# Nanobody variants against a Vibrionales SmpA/OmlA domain-containing lipoprotein

Target sequence: MRIIILALAALTAACSSQISSTEEHIQQYIGSNITDVQERYLTERSRPISFWESRNYAWVETQNALDNGYTLHAFKNPLRDCTINWVVNASGVIESGSPSGTMCSP

Starting nanobody (both chains numbered sequentially, without an antibody numbering scheme): QVQLVESGGGLVQAGGSLRLSCAASGFTFSEYLMYWYRQAPGKEREWVAAISPSGLFQRYADSVKGRFTISRDNAKNTVYLQMNSLKPEDTAVYYCNVLEVDSALRLYKYWGQGTQVTVSA

The two are predicted to dock like this:
Amino acid sequence: MRIIILALAALTAACSSQISSTEEHIQQYIGSNITDVQERYLTERSRPISFWESRNYAWVETQNALDNGYTLHAFKNPLRDCTINWVVNASGVIESGSPSGTMCSP
Amino acid sequence: QVQLVESGGGLVQAGGSLRLSCAASGFTFSEYLMYWYRQAPGKEREWVAAISPSGLFQRYADSVKGRFTISRDNAKNTVYLQMNSLKPEDTAVYYCNVLEVDSALRLYKYWGQGTQVTVSA
């Protein structure tokens, strides 16, 4: 299962050079304000759901307090098993991000 | 227990190069973003670079873009910082860093001991 997923992910990344991977999106927002990803992900808009198709939807946010004024912002995709977990400091700056779930794009 | 050990620092002339290494253990290295920070005397620790878990994507502070390159070798659990065209203002203790949130929503920031880089004019 995991080996097949990795091979498929490599092929889809090569075929979808215009669509940023989840890892690439997370990296580009390190050091940005959380409001930038909230605007991008929580606003309803046309988004790819496969290589061939797009749909209008918004991601769904939940927030949980962490230590020292940090907040965990979980952005859940409503259409597939993918959550992006943003670790945000007291100033609203994204210090880390990680995907969870089996269906985040590579 | 998470452990980060930096090495490769030293004294170098301006315009020179150094390569730092950070050996990591105690966690699944390939699943985490890794960072380099630095701290000059009398200044706050500042972010230098970040690298994604796969190693495919990097970010740099403006002050080091085009001169420094972050990389990782997931088979060796090691992150690197190649520093070229070094300037006296790059003089600092350099730290690698990883950030973890556990299942109880506790935040851990892990640091190595640091490695000194000194750039003489």

All structures here were computed, and every statement about binding rests on a predicted score for the interface, not on a measurement.

## Ser54→Asn and Val101→Ile

Predicted affinity fell sharply relative to the starting nanobody. In that parent, Ser54 in CDR2 hydrogen-bonded to the target's helical Glu23, and Val101 in CDR3 rested against target Leu66. Both replacements were larger and may have crowded these sites, but the variant could not be placed reliably on the target.

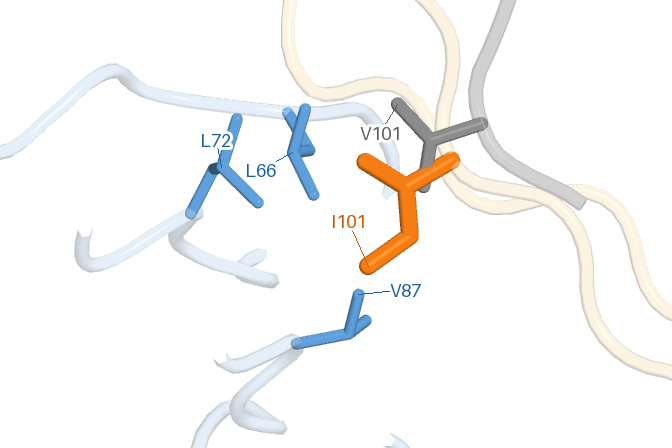
Val101→Ile overlaid on the parent's pose near Leu66, Leu72 and Val87, with the old side chain gray, the new one orange and target residues blue. Here and below, any dashes link polar atoms that lie close in one sampled model; the text follows the consensus of the predictions, so the two can differ.

## Phe57→Thr, Arg59→Ala and Leu99→Asp

This variant was predicted to bind far more weakly, and its pose was uncertain. Phe57 had covered target Glu23, Glu24 and Gln27, while Arg59 had hydrogen-bonded to the backbone of Gln28 and Ile30. Shortening both probably stripped CDR2 of much of its grip. In CDR3, Asp99 risked repulsion from target Glu95, which the leucine had touched.

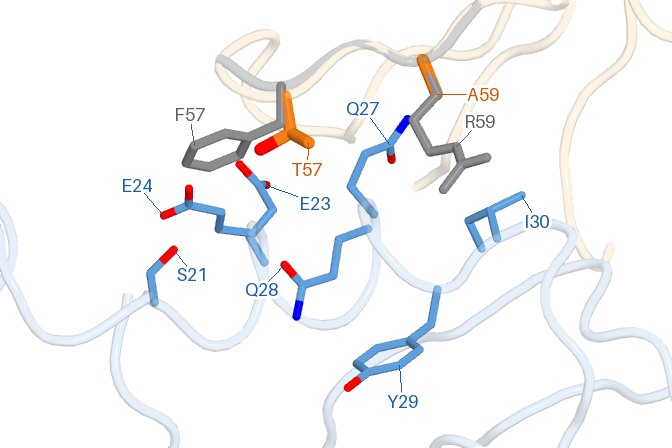
Arg59→Ala and Phe57→Thr overlaid on the parent's pose beside target Glu23, Glu24, Gln27, Gln28 and Ile30.

## Tyr35→Arg, Ser52→Arg, Pro53→Leu and Phe57→Ile

These changes were predicted to destabilize the complex severely. Tyr35 in CDR1 had hydrogen-bonded to the backbone of target Glu95, and the other three residues had gathered around target Glu23. Arginine could complement either glutamate's charge, but may have been too bulky to replace Ser52. No dependable pose emerged to check this.

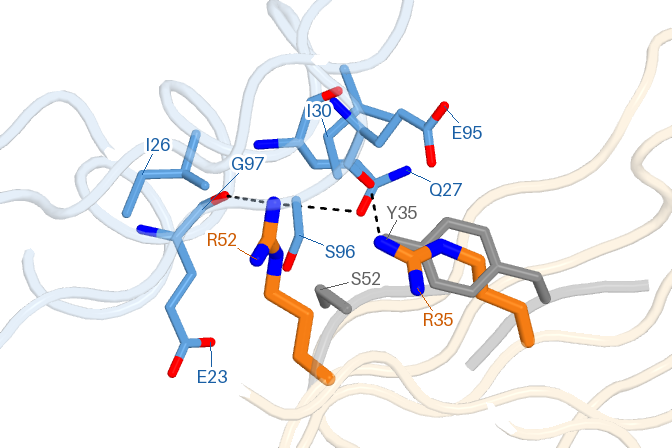
Ser52→Arg and Tyr35→Arg near target Glu23, Gln27 and Glu95.

## Tyr35→Lys and Pro53→Arg

Predicted affinity rose, and this variant became the parent. Lys35 preserved the hydrogen bond to the backbone of target Glu95 and added a salt bridge to its carboxylate, which tyrosine could not form. Where proline had simply leaned on target Glu23, Arg53 hydrogen-bonded to it through its backbone and reached target Pro99. Both changes brought positive charge to an acidic surface, though their contributions were not separated.

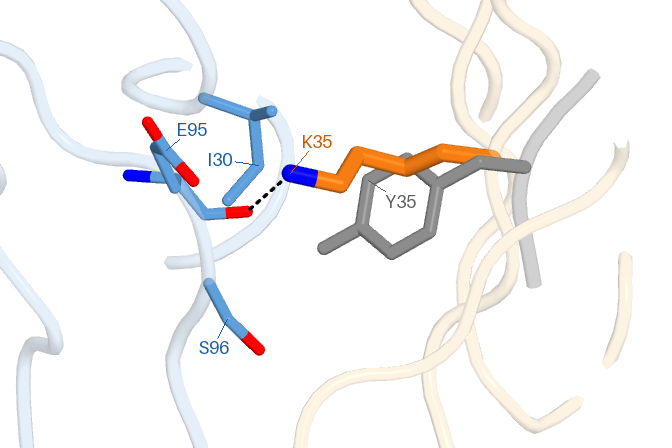
Tyr35→Lys beside target Ile30, Glu95 and Ser96.

## Leu33→Gln and Gln58→Pro

The variant was inferior by the score. Gln33 in CDR1 kept leucine's contact with target Ile30 and added hydrogen bonds to Gln27 and the Glu95 backbone. Pro58 gave up only a glancing contact with Gln27. Elsewhere, however, the Lys35 salt bridge disappeared, as did backbone hydrogen bonds from binder Ala50 and Ser52 to target Gln27. The new polar contacts may have come at the expense of existing ones.

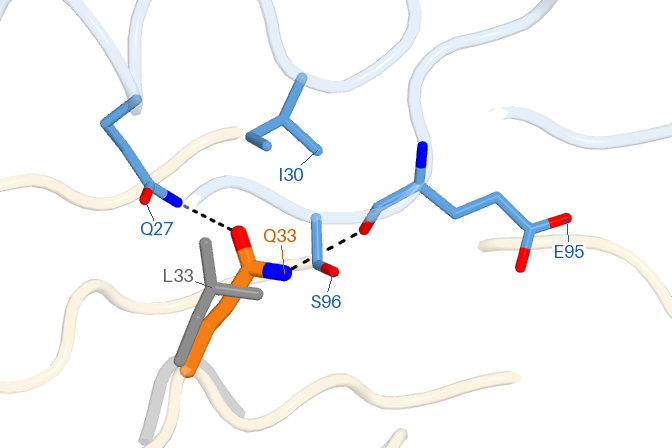
Leu33→Gln among target Gln27, Ile30, Glu95 and Ser96.

## Phe57→Val, Gln58→Tyr and Leu107→Ile

Predicted affinity was much lower, and the binding geometry was unresolved. Valine offered less surface than Phe57 had spread over the target helix, while tyrosine added bulk at a marginal contact. In CDR3, Leu107 had lain against target Tyr70 and bonded through its backbone to Asp67; isoleucine's branch near the backbone may have disturbed that fit.

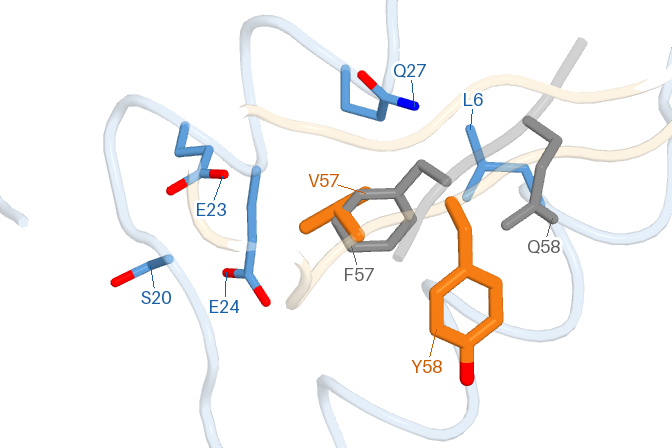
Phe57→Val and Gln58→Tyr near target Glu23, Glu24 and Gln27.

## Leu99→Phe, Val101→Gly and Leu107→Ile

Reshaping these CDR3 residues brought a steep fall in predicted affinity. In the parent they met the target's strands: Leu99 at Glu95 and Ser96, Val101 at Leu66, and Leu107 at Asp67 and Tyr70. Glycine removed a nonpolar side chain and phenylalanine demanded more room, but without a trustworthy pose neither could be singled out.

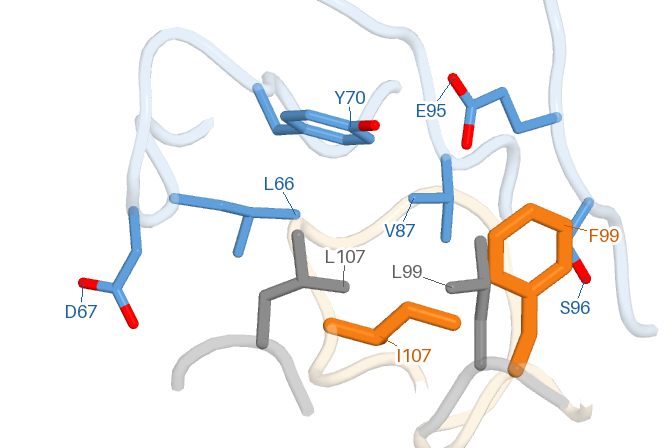
Leu107→Ile and Leu99→Phe overlaid on the parent's pose near target Leu66, Tyr70, Val87 and Glu95.

## Lys35→Pro, Ile51→Leu, Phe57→Trp and Leu107→Val

Binding was predicted to be much weaker, with no clear placement on the target. Proline could not reproduce Lys35's salt bridge to target Glu95 and may have distorted the binder's backbone. Tryptophan enlarged the ring facing the helix, valine shortened the reach toward target Tyr70, and Leu51 replaced a residue that only grazed Gln27.

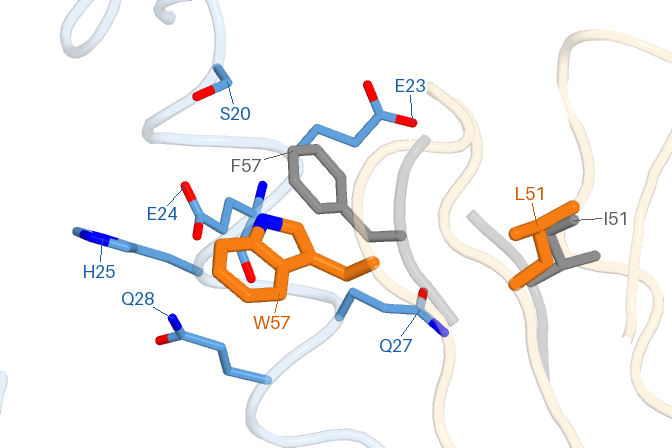
Phe57→Trp and Ile51→Leu overlaid on the parent's pose beside target Glu23, Glu24, Gln27 and Gln28.

## Leu33→Ile, Leu56→Ile, Gln58→Pro and Asp102→Ser

This combination was predicted to bind more tightly and was carried forward. Ile33 still met target Ile30, Pro58 skimmed Gln27, and positions 56 and 102 made no lasting contact before or after. Binder Phe57 gained a backbone hydrogen bond to Gln27 as Ser52 lost one. These contacts did not readily explain the gain; proline may have stiffened CDR2, or removing Asp102's charge may have suited the acidic target.

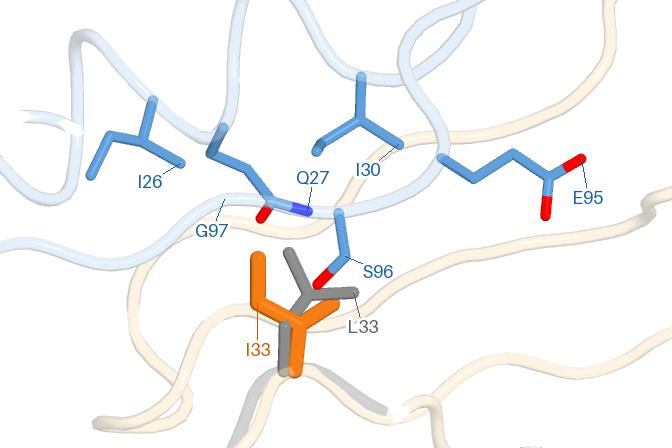
Leu33→Ile near target Ile26, Gln27, Ile30 and Gly97.

## Lys35→Asn, Ser52→Arg, Leu99→Asp and Leu107→Tyr

Against the new parent, predicted affinity dropped heavily and the pose became unreliable. Lys35 and Leu99 had both contacted target Glu95, so the changes removed a positive charge there and introduced a negative one. Larger side chains also replaced Ser52, a hydrogen-bond partner of target Glu23, and Leu107 beside target Tyr70. Repulsion and crowding were both plausible.

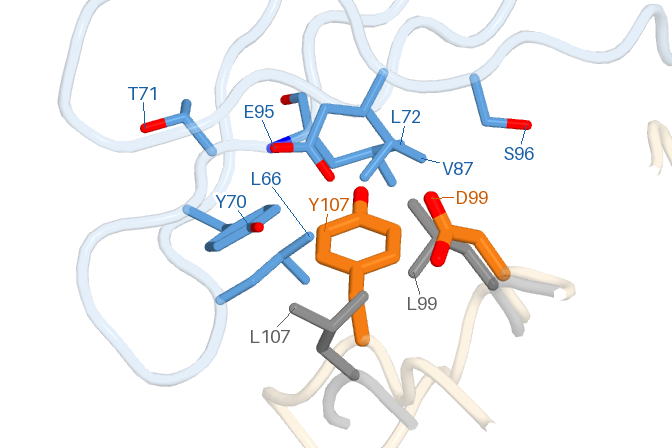
Leu107→Tyr and Leu99→Asp overlaid on the parent's pose near target Leu66, Tyr70, Val87 and Glu95.

## Ile33→Leu, Lys35→Tyr, Arg53→Pro and Pro58→Gln

Restoring these starting residues made the variant far inferior by the score. Leu33 touched target Ile30 and Gly97, Tyr35 hydrogen-bonded to Ser96 and the Glu95 backbone, and Gln58 stayed peripheral. Pro53 still touched target Glu23 but lost arginine's backbone hydrogen bond and its reach to Pro99. With contacts still plentiful, the loss of positive charge was one possible explanation.

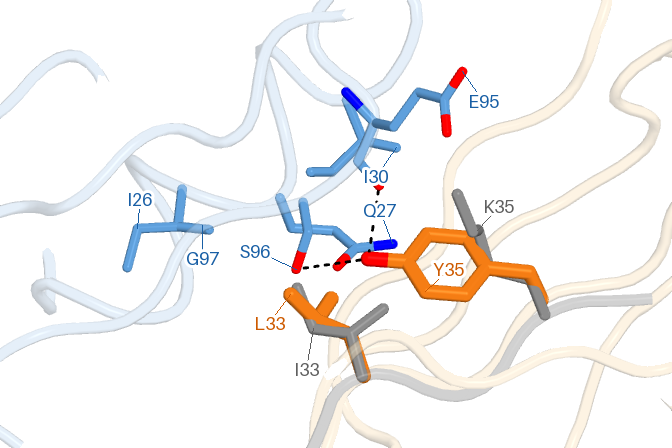
Ile33→Leu and Lys35→Tyr near target Ile30, Glu95, Ser96 and Gly97.

## Lys35→Tyr, Arg53→Pro, Pro58→Gln and Glu100→Val

Predicted affinity was far lower, and no convincing pose was found. Glu100 in CDR3 had no persistent target contact in the parent, whereas Lys35 and Arg53 had bonded to target Glu95 and Glu23. Keeping Ile33 and removing an acidic residue did not offset the reversions, suggesting that the basic residues offered more than net charge.

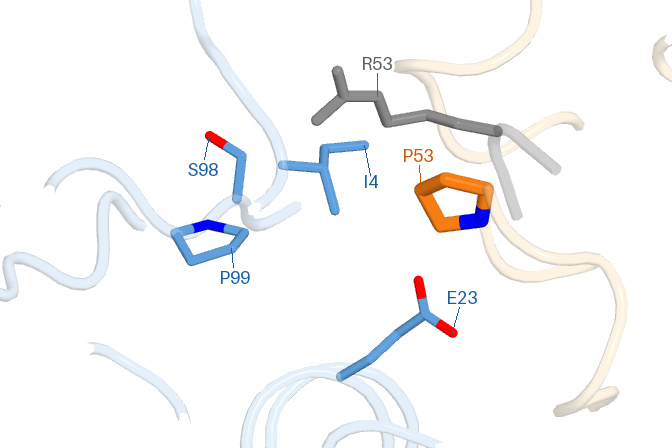
Arg53→Pro near target Glu23, Ser98 and Pro99.

## Ser52→Ile, Phe57→Arg, Arg59→Ser and Arg106→His

The changes were predicted to destabilize the complex greatly, leaving its arrangement uncertain. Isoleucine lacked Ser52's hydroxyl for target Glu23, and serine was probably too short to inherit Arg59's bonds to the Gln28 and Ile30 backbone. Phe57's flat contact with the helix was exchanged for a flexible, charged chain. In CDR3, mostly neutral histidine was a poor substitute in Arg106's salt bridge with target Asp67.

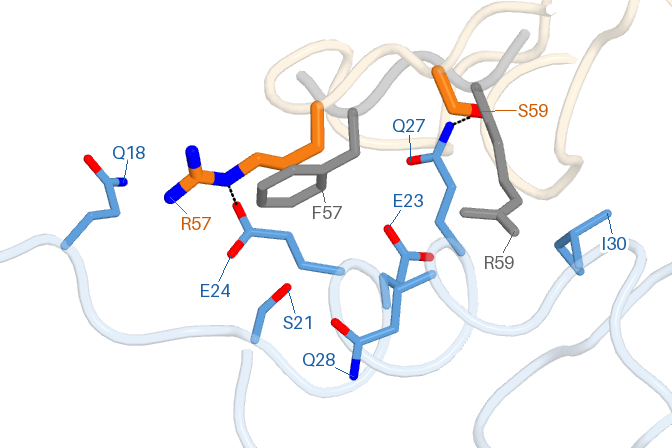
Phe57→Arg and Arg59→Ser beside target Glu23, Glu24, Gln27, Gln28 and Ile30.

## Ile51→Val, Phe57→Leu and Leu105→Val

These conservative changes cut predicted affinity sharply. Val51 remained at the fringe of target Gln27, and Leu57 retained phenylalanine's contacts with Glu23, Glu24 and Gln27. In CDR3, Val105 kept target Asn64 but no longer reached Leu66. Smaller side chains may have filled the interface less well, although the contacts changed little for so large a fall.

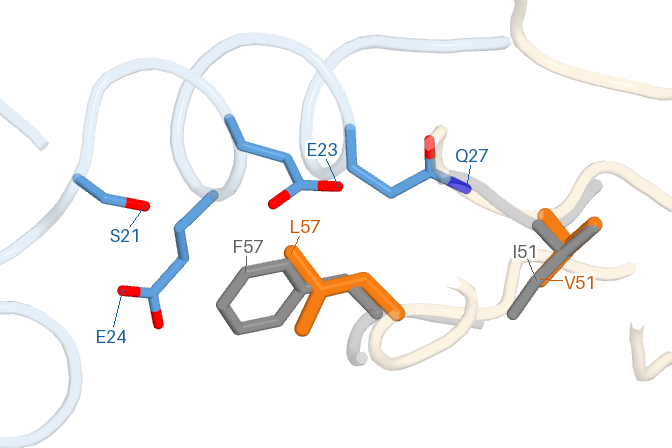
Phe57→Leu and Ile51→Val near target Glu23, Glu24 and Gln27.

## Ser103→Ala, Tyr108→Phe and Lys109→His

Predicted affinity was higher, making this CDR3 variant the next parent. Positions 103 and 108 each shed a hydroxyl and remained without stable target contacts. His109 set its ring against target Tyr70, replacing lysine's hydrogen bond. Elsewhere, framework Tyr37 gained a hydrogen bond to target Glu95, and Arg53 shifted from target Pro99 to Ser98 and the Gly97 backbone. Ile33's contact with Ile30 loosened and the Arg106 salt bridge was lost, so the benefit may have come from a broader resettling.

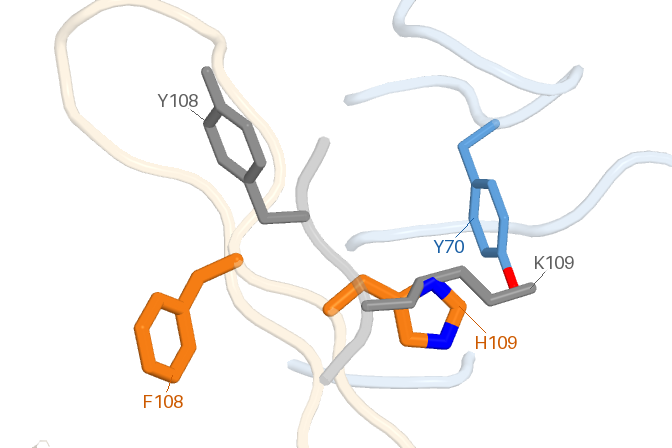
Lys109→His and Tyr108→Phe, shown with target Tyr70.

## Pro58→Asn and Leu107→Ile

The pair was predicted to bind more weakly. Ile107 kept target Leu66 and Tyr70 but lost leucine's contact with Asp67. Asn58 only brushed Gln27, like proline, yet neighboring Phe57 lost its backbone hydrogen bond to Gln27 while Ser52 regained one, and Arg59 lost some contact with target Ile30. This reversed the bond exchange seen when Pro58 was adopted, hinting that proline shaped the adjoining backbone.

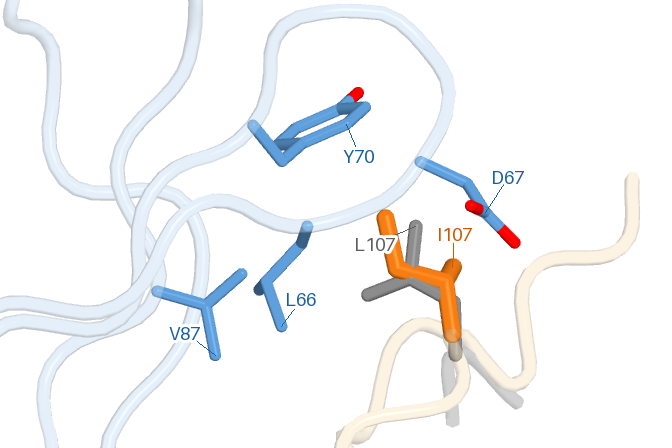
Leu107→Ile beside target Leu66, Asp67, Tyr70 and Val87.

## Ile33→Val and Leu105→Thr

A large drop in predicted affinity followed. Ile33 had lightly touched several target residues around Ile30; valine only skimmed Gln27. Thr105 lost leucine's contact with target Asn64 and sat loosely near Leu66 and Leu72. Binder Ala50 and Arg53 also lost contacts with Ile30 and Ser98, respectively. Shortening both side chains probably left the interface underfilled.

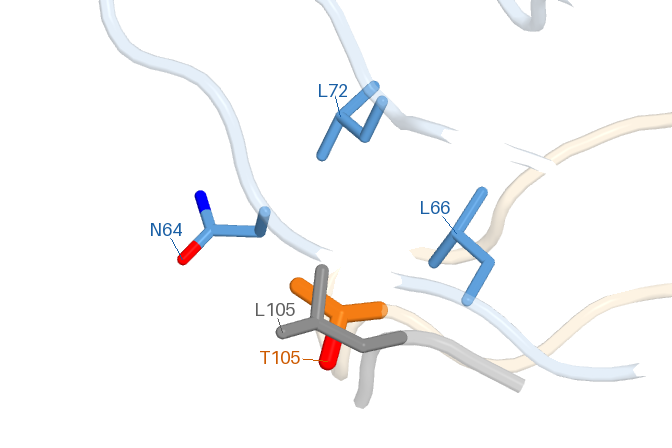
Leu105→Thr near target Asn64, Leu66 and Leu72.

## Ile33→Gln and Arg53→Tyr

This variant was far inferior to the parent by the score. Gln33 contacted target Ile30 and bonded to the Glu95 backbone. Tyr53 lay against target Glu23 and Pro99 but lacked arginine's charge and its hydrogen bonds to Glu23 and Gly97. Framework Trp47 lost target Ile30 and Gly31, and Ala50 lost its bond to Gln27, though Arg106's salt bridge returned. As before, Gln33 added polar contact while its surroundings loosened.

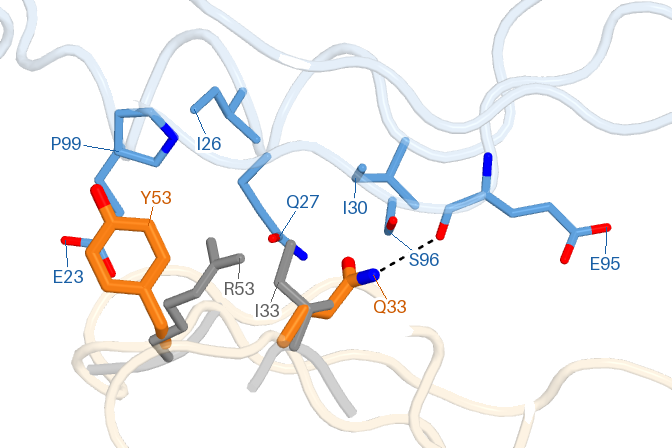
Ile33→Gln and Arg53→Tyr near target Glu23, Ile30, Glu95 and Pro99.

## Lys35→Ser and Leu105→Asp

Predicted affinity fell steeply. Ser35 was too short to keep either the salt bridge or the hydrogen bond to target Glu95. Asp105 traded leucine's contact with target Asn64 for faint ones that included nonpolar Leu66 and Leu72, likely poor neighbors for a carboxylate. Binder Arg53 also lost its bond to Gly97, and Leu99 its Tyr70 contact and backbone bond to Ser96.

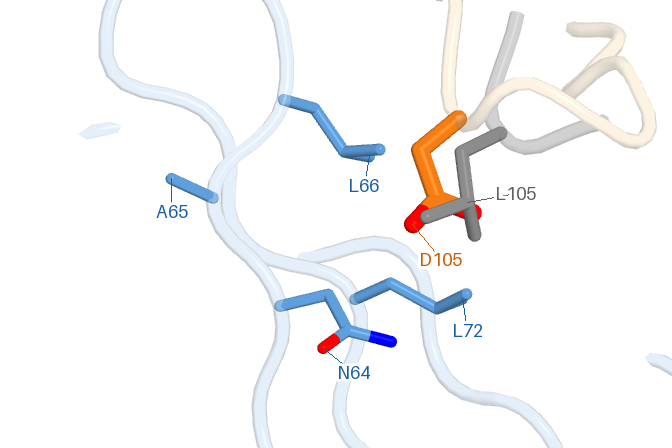
Leu105→Asp beside target Asn64, Ala65, Leu66 and Leu72.

## The final design and what the predictions favored

The best design was the variant that introduced Ala103, Phe108 and His109, while retaining Ile33, Lys35, Arg53, Ile56, Pro58 and Ser102. Its interface was modelled confidently, and its predicted affinity was far higher than that of the starting nanobody.

Final sequence: QVQLVESGGGLVQAGGSLRLSCAASGFTFSEYIMKWYRQAPGKEREWVAAISRSGIFPRYADSVKGRFTISRDNAKNTVYLQMNSLKPEDTAVYYCNVLEVSAALRLFHYWGQGTQVTVSA

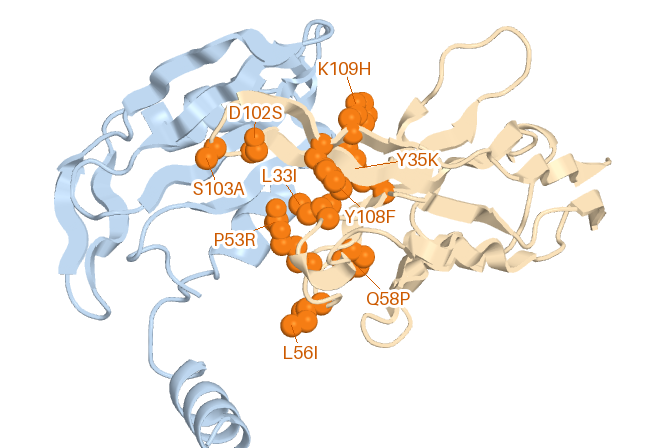
The whole final complex, with the target pale blue, the binder pale orange and side chains that differ from the start as orange spheres.

Along the target's helix and adjoining loop, the predictions favored small hydroxyl-bearing residues at binder positions 52 and 54 for Glu23, Phe57 across Glu23, Glu24 and Gln27, and a long Arg59 reaching Gln28, Ile30 and Ser32. Binder Trp47 and Ala50 covered target Ile30.

At the target strand from Glu95 to Ser98, they favored long basic side chains and hydrogen-bond partners. Binder Lys35 and Tyr37 engaged Glu95, Arg53 linked Glu23 with Gly97 and Ser98, and Glu100 bonded to Ser96 and Ser98. The neighboring surface of target Asn64, Leu66, Tyr70 and Val87 suited nonpolar Leu99, Val101, Leu105 and Leu107 in CDR3, with the His109 ring beside Tyr70.

The predictions argued against aspartate at binder positions 99 or 105, bulk at 52, glutamine at 33, shorter side chains at 59 or 105, and replacing Lys35, Arg53, Phe57 or Leu107. Every variant combined changes, so these preferences remained inferences about individual positions.